Binder variants against a Pseudomonas PAAR domain-containing protein

The target, a PAAR domain-containing protein from Pseudomonas or one domain of it: MAYAVREGDPTSTGGFVISASGTQLIEERRLARMGDPVWCPACEKVGYIAQGNPTFIDEYVAVATHGHEVQCDCDRGTHTLIASQQSHAADMDAAIEIPPDMATEAKLRAEKMTQARKAG

The starting design, a 67-residue minibinder: EIRRTERELRRAMRMMHLLIREYRRVMRANGGNIHAPEAMRVMRALVEDMRRIFLLKKRLRRLRAAQ

Predicted structure:
Amino acid sequence: MAYAVREGDPTSTGGFVISASGTQLIEERRLARMGDPVWCPACEKVGYIAQGNPTFIDEYVAVATHGHEVQCDCDRGTHTLIASQQSHAADMDAAIEIPPDMATEAKLRAEKMTQARKAG
Amino acid sequence: EIRRTERELRRAMRMMHLLIREYRRVMRANGGNIHAPEAMRVMRALVEDMRRIFLLKKRLRRLRAAQ
């Protein structure tokens, strides 16, 4: 089932969605969308959500759903998002890849967040 | 220039709604096969339209900030 992923939801490998950009709340947590930052414990870096569901759009950006992949320094597919709610789902399981210009900005934001976490 | 960018943005937004409808139709017609040629064609168009909306929103923010 293509349940919507939200702020704070875990990854399959112990990470989590750090900040969600969606404009809607589901059970008091913001919808996560493609490009949103995700902690990757394997890389010890912030990555970003690399996919979204083309049938579930929030303000013209695809919402991430259960099983969607994260981009970090690990191979794609190593880390997937786990939705923590079952009240809202996209019409079908599907994935659209984050567009290049959005990915560039998501990567820059993730790099800044990684640096901020390492600053001490 | 702002008015032109707003018009282009609304056009791209309308196109996205049409492409999403088409994607649903094509996926159902192909049994959910994401590799079907028709599904791949619509997906590529969706990616480009999302990119265009992203860039137009960014441009609009810049133009409005310069007012």
């Amino acid at each position: 089932m293509a349940y919507a992923v939200r702020e704070g939801d875990p990854t399959s490998t112990g990470g989590f969605v750090i900040s969600a950009s969606g404009t809607q709340l589901i059970e008091e947590r913001r919808l996560a969308r493609m490009g949103d930052p995700v902690w990757c414990p394997a890389c010890e870096k912030v990555g970003y959500i690399a996919q979204g569901n083309p049938t579930f759009i929030d303000e013209y950006v695809a919402v991430a759903t259960h099983g969607h992949e994260v981009q970090c320094d690990c191979d794609r597919g190593t880390h997937t998002l786990i939705a923590s709610q079952q009240s809202h789902a996209a019409d079908m399981d599907a994935a659209i890849e984050i567009p290049p210009d959005m990915a560039t900005e998501a990567k820059l934001r993730a790099e800044k967040m990684t640096q901020a976490r390492k600053a001490g | 220039e702002i008015r032109r960018t707003e018009r282009e943005l609304r056009r791209a937004m309308r196109m996205m709604h049409l492409l999403i409808r088409e994607y649903r139709r094509v996926m159902r017609a192909n049994g959910g096969n994401i590799h079907a040629p028709e599904a791949m064609r619509v997906m590529r168009a969706l990616v480009e339209d999302m990119r265009r909306i992203f860039l137009l929103k960014k441009r609009l923010r810049r133009l409005r900030a310069a007012q």

The site lies mostly in target loops. These offer largely nonpolar surfaces at Pro54, Ile57, Tyr60, Met92, Ile96 and Pro99, alongside polar Thr55 and acidic Asp91, while a target helix adds Asp101, Met102 and Glu105. The binder meets the site with two helices joined by a loop. All structures and binding effects described here are computed, not measured. Each mutant is made from and compared with the working design, the best so far.

What happens with arginine in place of both Met16 in the binder's first helix and Lys57 in its second?

Result: The pair is predicted to be very harmful. Met16 rests against target Tyr60, whereas Lys57 only grazes target Glu59 and Tyr60. Adding charge at a nonpolar contact may be the problem, but the mutant has no reliable modelled placement, and neither substitution is isolated.

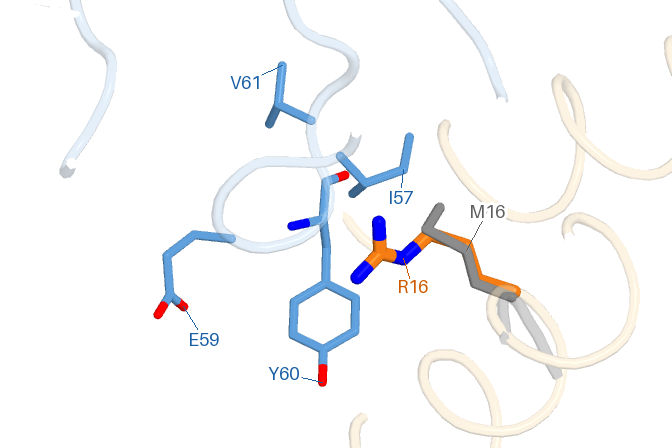
Arginine (orange) in place of Met16 (gray), overlaid on the earlier pose, with target Ile57, Glu59, Tyr60 and Val61 in blue. Only one of the repeated predictions is pictured each time, with dashes for its possible hydrogen bonds; the text goes by what most predictions agree on, which may be fewer bonds.

What about lysine in place of Met13 and valine in place of Ile20, both in the first helix?

Result: This is predicted to be helpful, and the mutant becomes the working design. Lysine keeps methionine's contact with target Tyr60, plausibly through its hydrocarbon stem. Isoleucine lies against target Ile57, which the shorter valine merely brushes. Binder Met50 gains target Ala62, while binder Lys58 loses its salt bridge to target Glu105. These shifts do not clearly explain the gain.

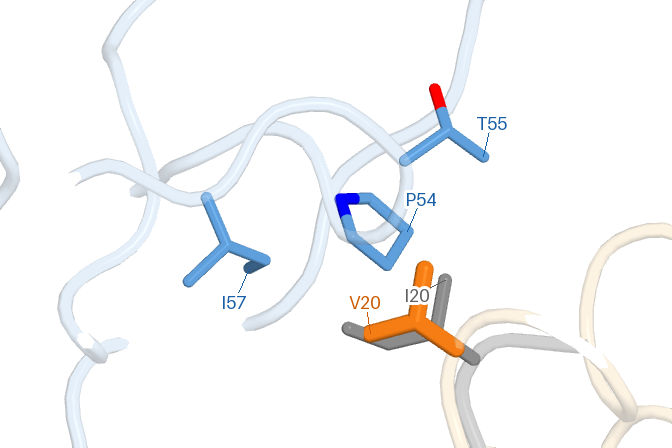
Valine in place of Ile20, with target Pro54, Thr55 and Ile57.

How does the binder fare with phenylalanine in place of Met16 and, in the second helix, leucine in place of Met50?

Result: Together they are predicted to be strongly harmful. Phenylalanine keeps target Tyr60 and adds Ile57. Leucine turns to those same residues, abandoning methionine's contacts with target Ala62, Ile96 and Pro99. Binder Arg24 also loses its hydrogen bond to the backbone of target Thr55, so crowding in one spot may disturb the wider fit.

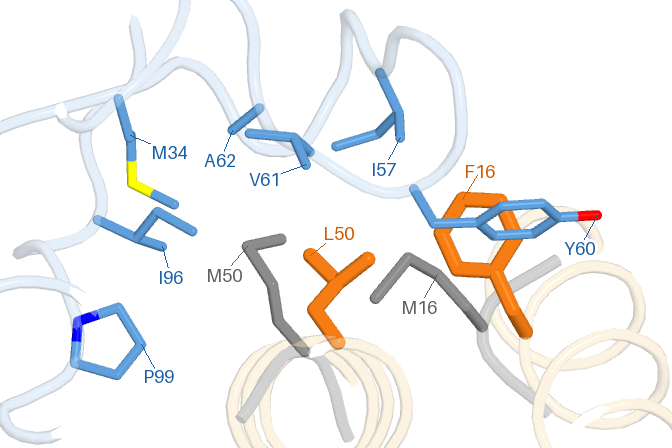
Leucine in place of Met50 and phenylalanine in place of Met16, with target Ile57, Tyr60, Ala62, Ile96 and Pro99.

What does alanine in place of Met43, in the second helix, do?

Result: It is predicted to be helpful and joins Lys13 and Val20 in the working design. Methionine leans on target Ile96, which alanine scarcely reaches. Binder Tyr23 and Ile34 now meet target Ala94, although binder Met50 leaves target Ala62 and Ile96. Removing bulk may let the binder settle better against this target loop.

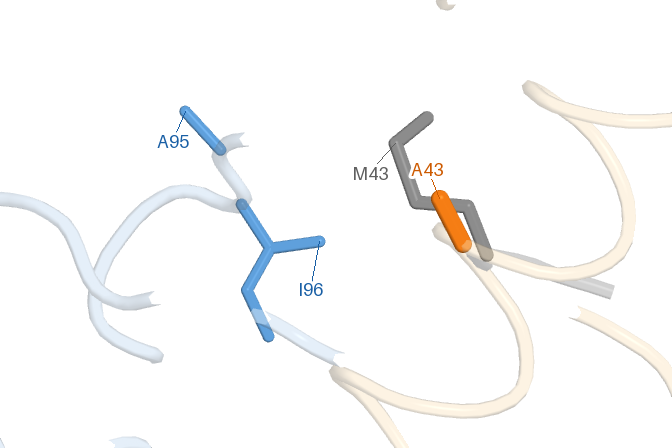
Alanine in place of Met43, with target Ala95 and Ile96.

And alanine in place of Val47 with leucine in place of Phe54, further along that helix?

Result: The combination is predicted to be very harmful. Valine fits against target Ile96 and Pro99, which alanine only skims. Phenylalanine spans target Asp101, Met102 and Glu105, and leucine retains just Met102. Both substitutions shrink a nonpolar contact, so either could contribute.

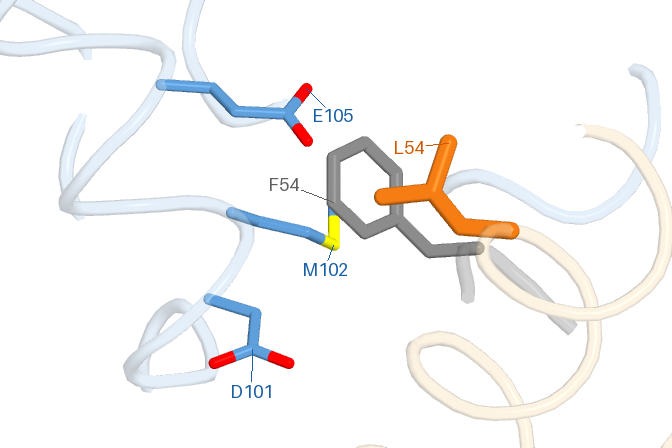
Leucine in place of Phe54, with target Asp101, Met102 and Glu105.

What if the only substitution is lysine in place of Phe54?

Result: A strongly harmful effect is predicted. Lysine might seem suited to the acidic target Asp101 and Glu105, yet the mutant cannot be placed with confidence. The likely reading is that a flexible, charged chain cannot replace a broad ring lying on the target helix.

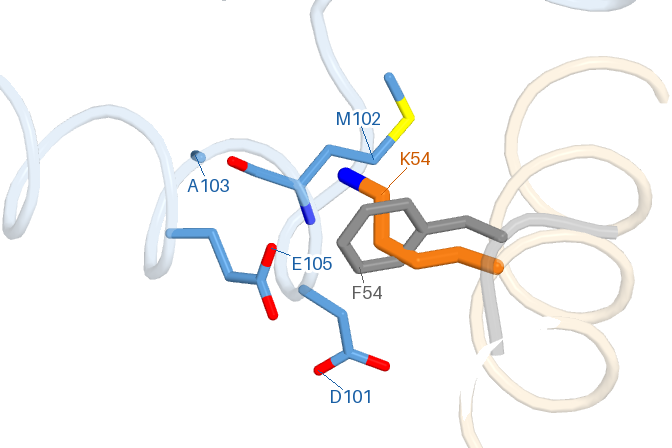
Lysine in place of Phe54, overlaid on the earlier pose, with target Asp101, Met102 and Glu105.

What follows from alanine in place of Met50 and asparagine in place of Lys58, both in the second helix?

Result: This mutant is predicted to be very harmful to binding. In the working design, Met50 contacts target Val61, Pro99 and Met102, and Lys58 again forms a salt bridge with target Glu105. Alanine lacks the reach and asparagine the charge. Either loss could matter, but no dependable pose emerges.

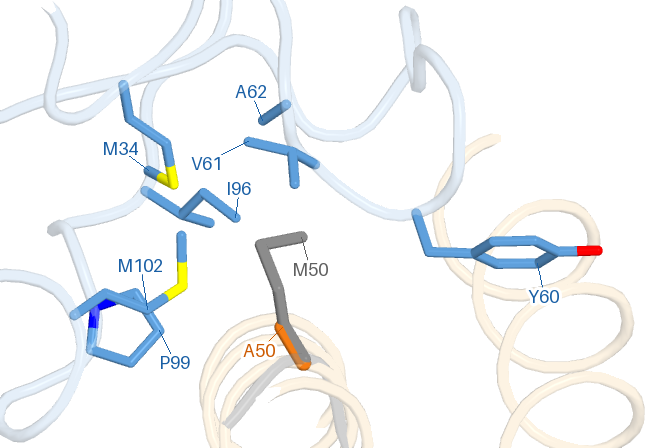
Alanine in place of Met50, overlaid on the earlier pose, with target Val61, Pro99, Met102 and their neighbours.

How about methionine in place of Arg51, also in the second helix?

Result: Even alone, it is predicted to be highly harmful. Arginine lies along target Pro99 and Asp101 and forms a salt bridge with the latter. Methionine touches target Met102 instead, and binder Val47 and Met50 both lose target Pro99. The charge pair probably helps hold this stretch of helix in position.

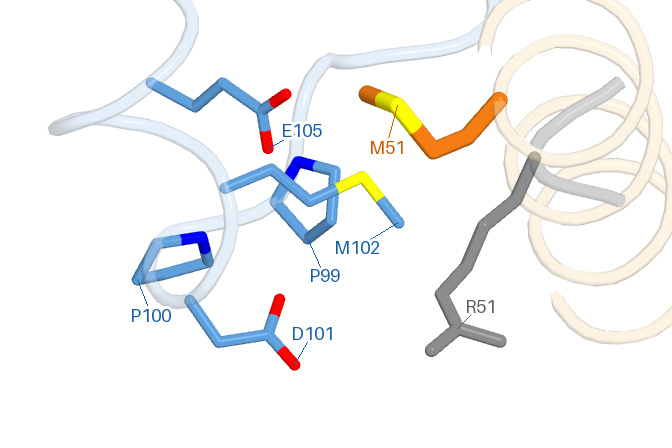
Methionine in place of Arg51, with target Pro99, Asp101 and Met102.

What comes of glutamine in place of Tyr23 in the first helix and asparagine in place of Ile34 in the loop?

Result: These are predicted to be very harmful together. Tyrosine covers target Pro54, Thr55 and Ala94, while glutamine keeps only Pro54. Asparagine still meets target Ala94, as isoleucine does, but with a polar side chain. Lost nonpolar surface at either position is a plausible cause.

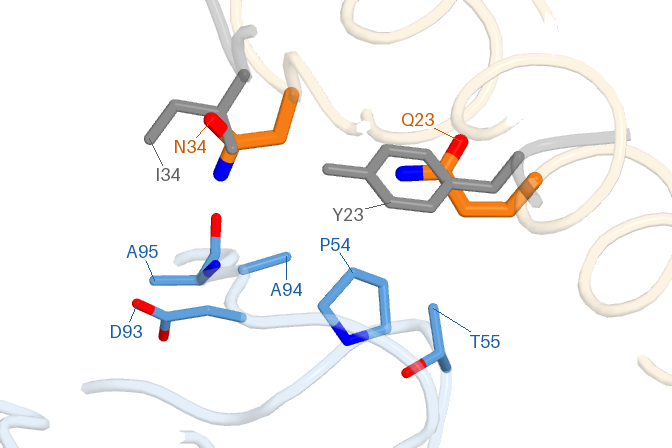
Glutamine in place of Tyr23 and asparagine in place of Ile34, with target Pro54, Thr55 and Ala94.

What is the effect of phenylalanine in place of His17, in the first helix?

Result: It is predicted to be harmless, but brings no gain and is not kept. Histidine touches and hydrogen bonds to target Tyr60, whereas phenylalanine makes no lasting target contact. That hydrogen bond therefore appears dispensable.

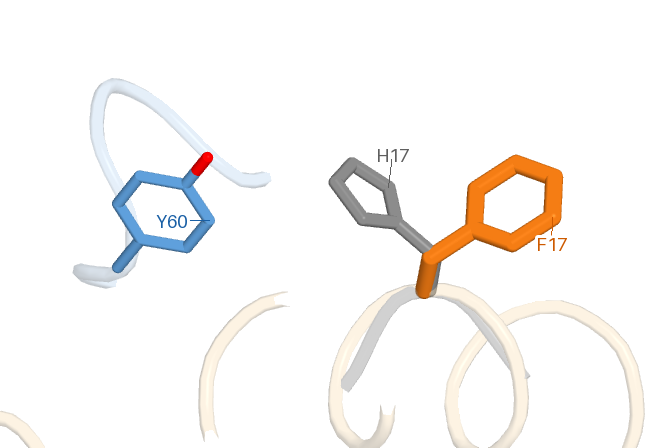
Phenylalanine in place of His17, with target Tyr60.

What about leucine in place of Arg24 in the first helix, with arginine in place of Val47?

Result: The prediction is that the pair is severely harmful. Arg24 hydrogen bonds to the backbone of target Thr55, rests on target Met92 and forms a salt bridge with target Asp91. Leucine can make neither polar interaction, and binder Arg47 would bring bulk and charge to target Ile96 and Pro99. Both explanations are tentative, since the mutant's placement is uncertain.

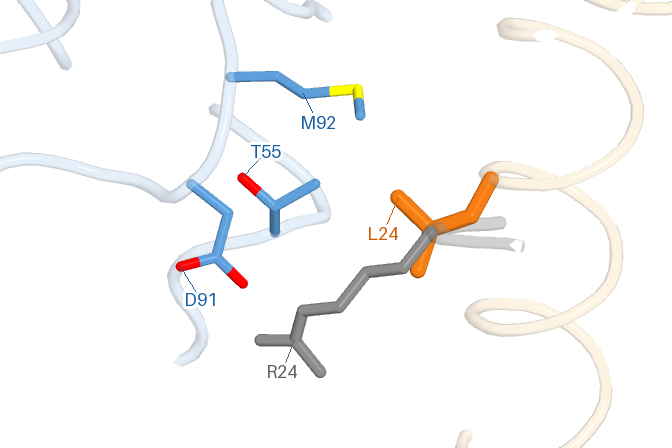
Leucine in place of Arg24, with target Thr55, Asp91 and Met92.

How do glutamate in place of Tyr23 and histidine in place of Arg24 compare with the working design?

Result: They are predicted to be very harmful. The binder gives up both the ring that covers target Pro54 and the positive partner of target Asp91, which the new glutamate might also repel. With no trustworthy pose, these remain inferences from the old contacts.

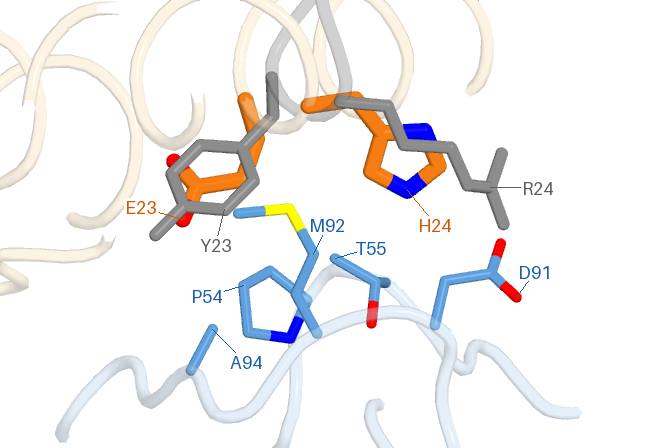
Glutamate in place of Tyr23 and histidine in place of Arg24, with target Pro54, Thr55, Asp91, Met92 and Ala94.

And lysine in place of Arg24, by itself?

Result: This substitution is predicted to be harmless, and the working design stays as it is. Lysine preserves the salt bridge to target Asp91 and the contact with target Met92. It touches target Thr55 without the backbone hydrogen bond, which suggests that a long, positive side chain matters more than that bond.

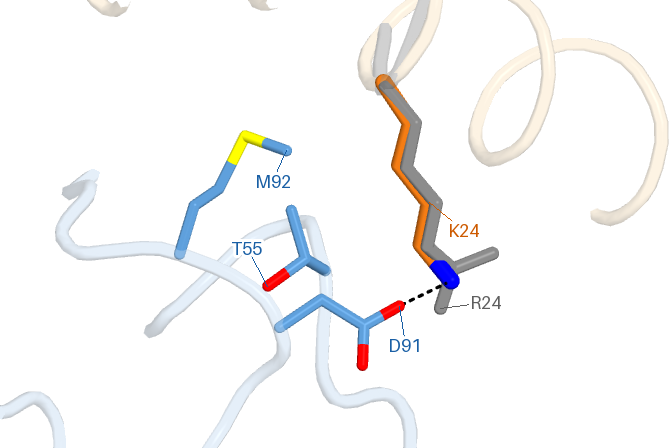
Lysine in place of Arg24, with target Thr55, Asp91 and Met92.

What happens when leucine in place of Met50 accompanies tryptophan in place of Phe54?

Result: The pair is predicted to be neutral and is not carried forward. Tryptophan keeps phenylalanine's contacts with target Asp101, Met102 and Glu105. Leucine trades target Val61, Pro99 and Met102 for Ile57 and Tyr60, and binder His17 loses its hold on that tyrosine. Since leucine is tolerated here, the earlier harm may owe more to binder Phe16, though the two mutants also differ elsewhere.

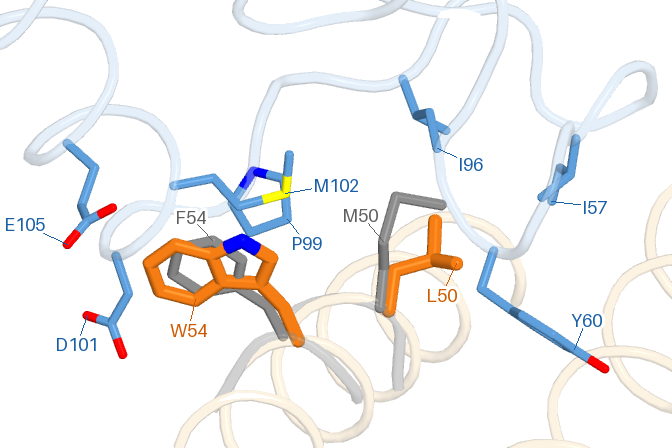
Leucine in place of Met50 and tryptophan in place of Phe54, with target Ile57, Tyr60, Pro99, Asp101, Met102 and Glu105.

What does glycine in place of Ala43 do?

Result: Glycine is predicted to be harmless but no better, so alanine stays. Each makes only glancing contact with target Ile96, consistent with a position where being small matters more than touching the target.

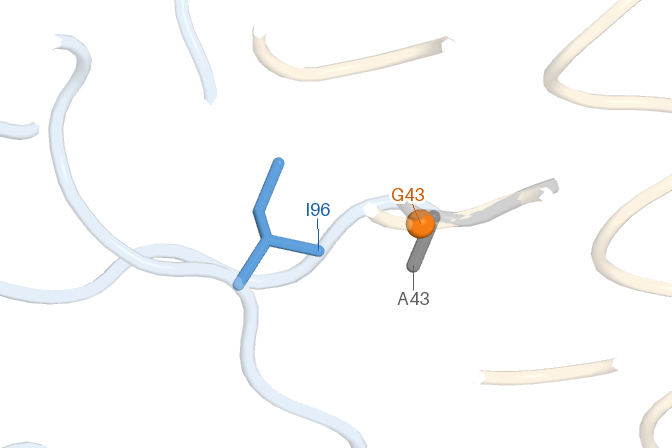
Glycine in place of Ala43, with target Ile96.

How about tyrosine in place of Lys13 and histidine in place of Val20?

Result: A very harmful outcome is predicted. Tyrosine loses lysine's contact with target Tyr60 and finds no stable replacement. Where valine lightly brushes target Pro54, Thr55 and Ile57, histidine presses on target Thr55, Asp91 and Met92, the partners of binder Arg24. That arginine loses its backbone hydrogen bond, and binder Met50 loses target Pro99. Histidine may be intruding, though its effect cannot be separated from tyrosine's.

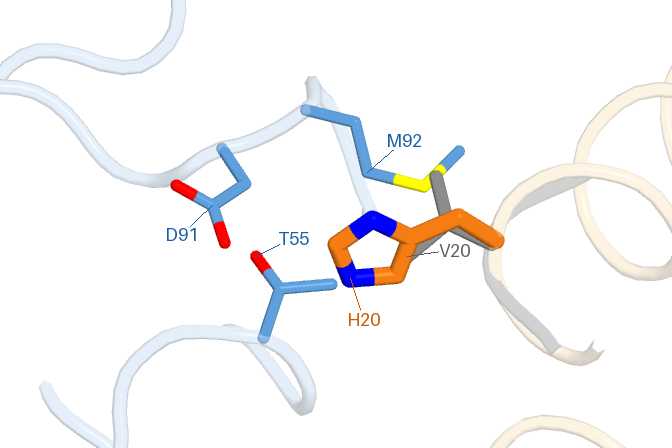
Histidine in place of Val20, with the earlier binder overlaid on the new pose beside target Thr55, Asp91 and Met92.

What about methionine in place of Leu46, in the second helix?

Result: Predicted to be harmless, it leaves the working design unchanged. Leucine sits at the fringe of target Pro54 and Ile96, and methionine meets Pro54 more fully. Binder Met50 gains target Ala62 while binder Arg24 loses target Met92, so the changes may offset one another.

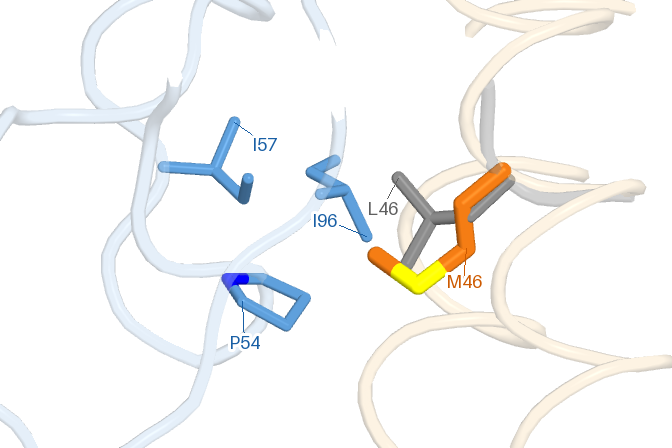
Methionine in place of Leu46, with target Pro54, Ile57 and Ile96.

What follows from tryptophan in place of Ile53 and tyrosine in place of Leu55, in the same helix?

Result: The pair is predicted to be harmful, though less so than the other harmful mutants. Tryptophan keeps isoleucine's contact with target Tyr60 and adds Val61, but tyrosine drops leucine's contact with target Asp101. Binder His17 loses target Tyr60 and binder Met50 loses target Pro99, suggesting that the larger rings shift the surrounding fit.

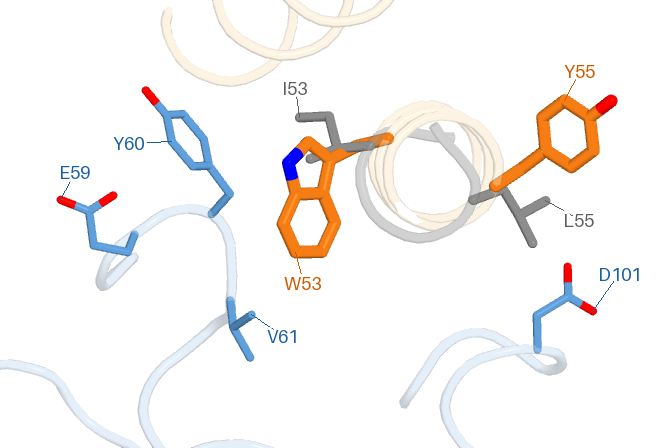
Tryptophan in place of Ile53 and tyrosine in place of Leu55, with target Glu59, Tyr60, Val61 and Asp101.

The best design overall has lysine in place of Met13, valine in place of Ile20 and alanine in place of Met43. It is predicted to be far better than the start, with a confidently modelled interface.

Its sequence: EIRRTERELRRAKRMMHLLVREYRRVMRANGGNIHAPEAMRVARALVEDMRRIFLLKKRLRRLRAAQ

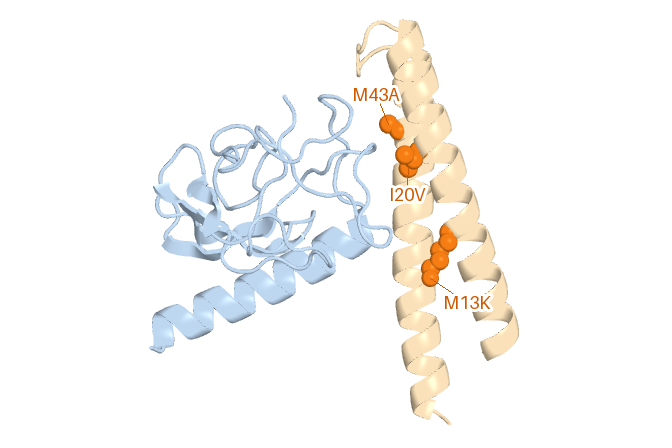
The final complex, with the target pale blue, the binder pale orange and the side chains that differ from the start as orange spheres.

What does this target want from a binder? The predictions favor nonpolar contacts flanked by positive charges. On the binder's second helix, that means an aromatic ring at position 54, phenylalanine or tryptophan, against the target helix, and Arg51 paired with target Asp101. Single substitutions show the importance of both positions. Evidence from paired substitutions, which is less certain, favors Val47 against target Ile96 and Pro99, a sizeable nonpolar side chain at binder position 50, and perhaps Lys58 near target Glu105.

On the first helix, the predictions favor Tyr23 over target Pro54 and Ala94, arginine or lysine at position 24 facing target Asp91, and methionine at position 16 beside target Tyr60, though the harm from replacing these appears only in pairs. Binder Lys13 and Val20 are favored together, position 43 does best small, and positions 17 and 46 tolerate the replacements tried.

The predictions argue against replacing the binder's ring at 54 with lysine or removing its charge at 51. More tentatively, they argue against charge or bulk at 16, shrinking 47 or 50, polar replacements at 23, and large rings at 13 and 20 or at 53 and 55.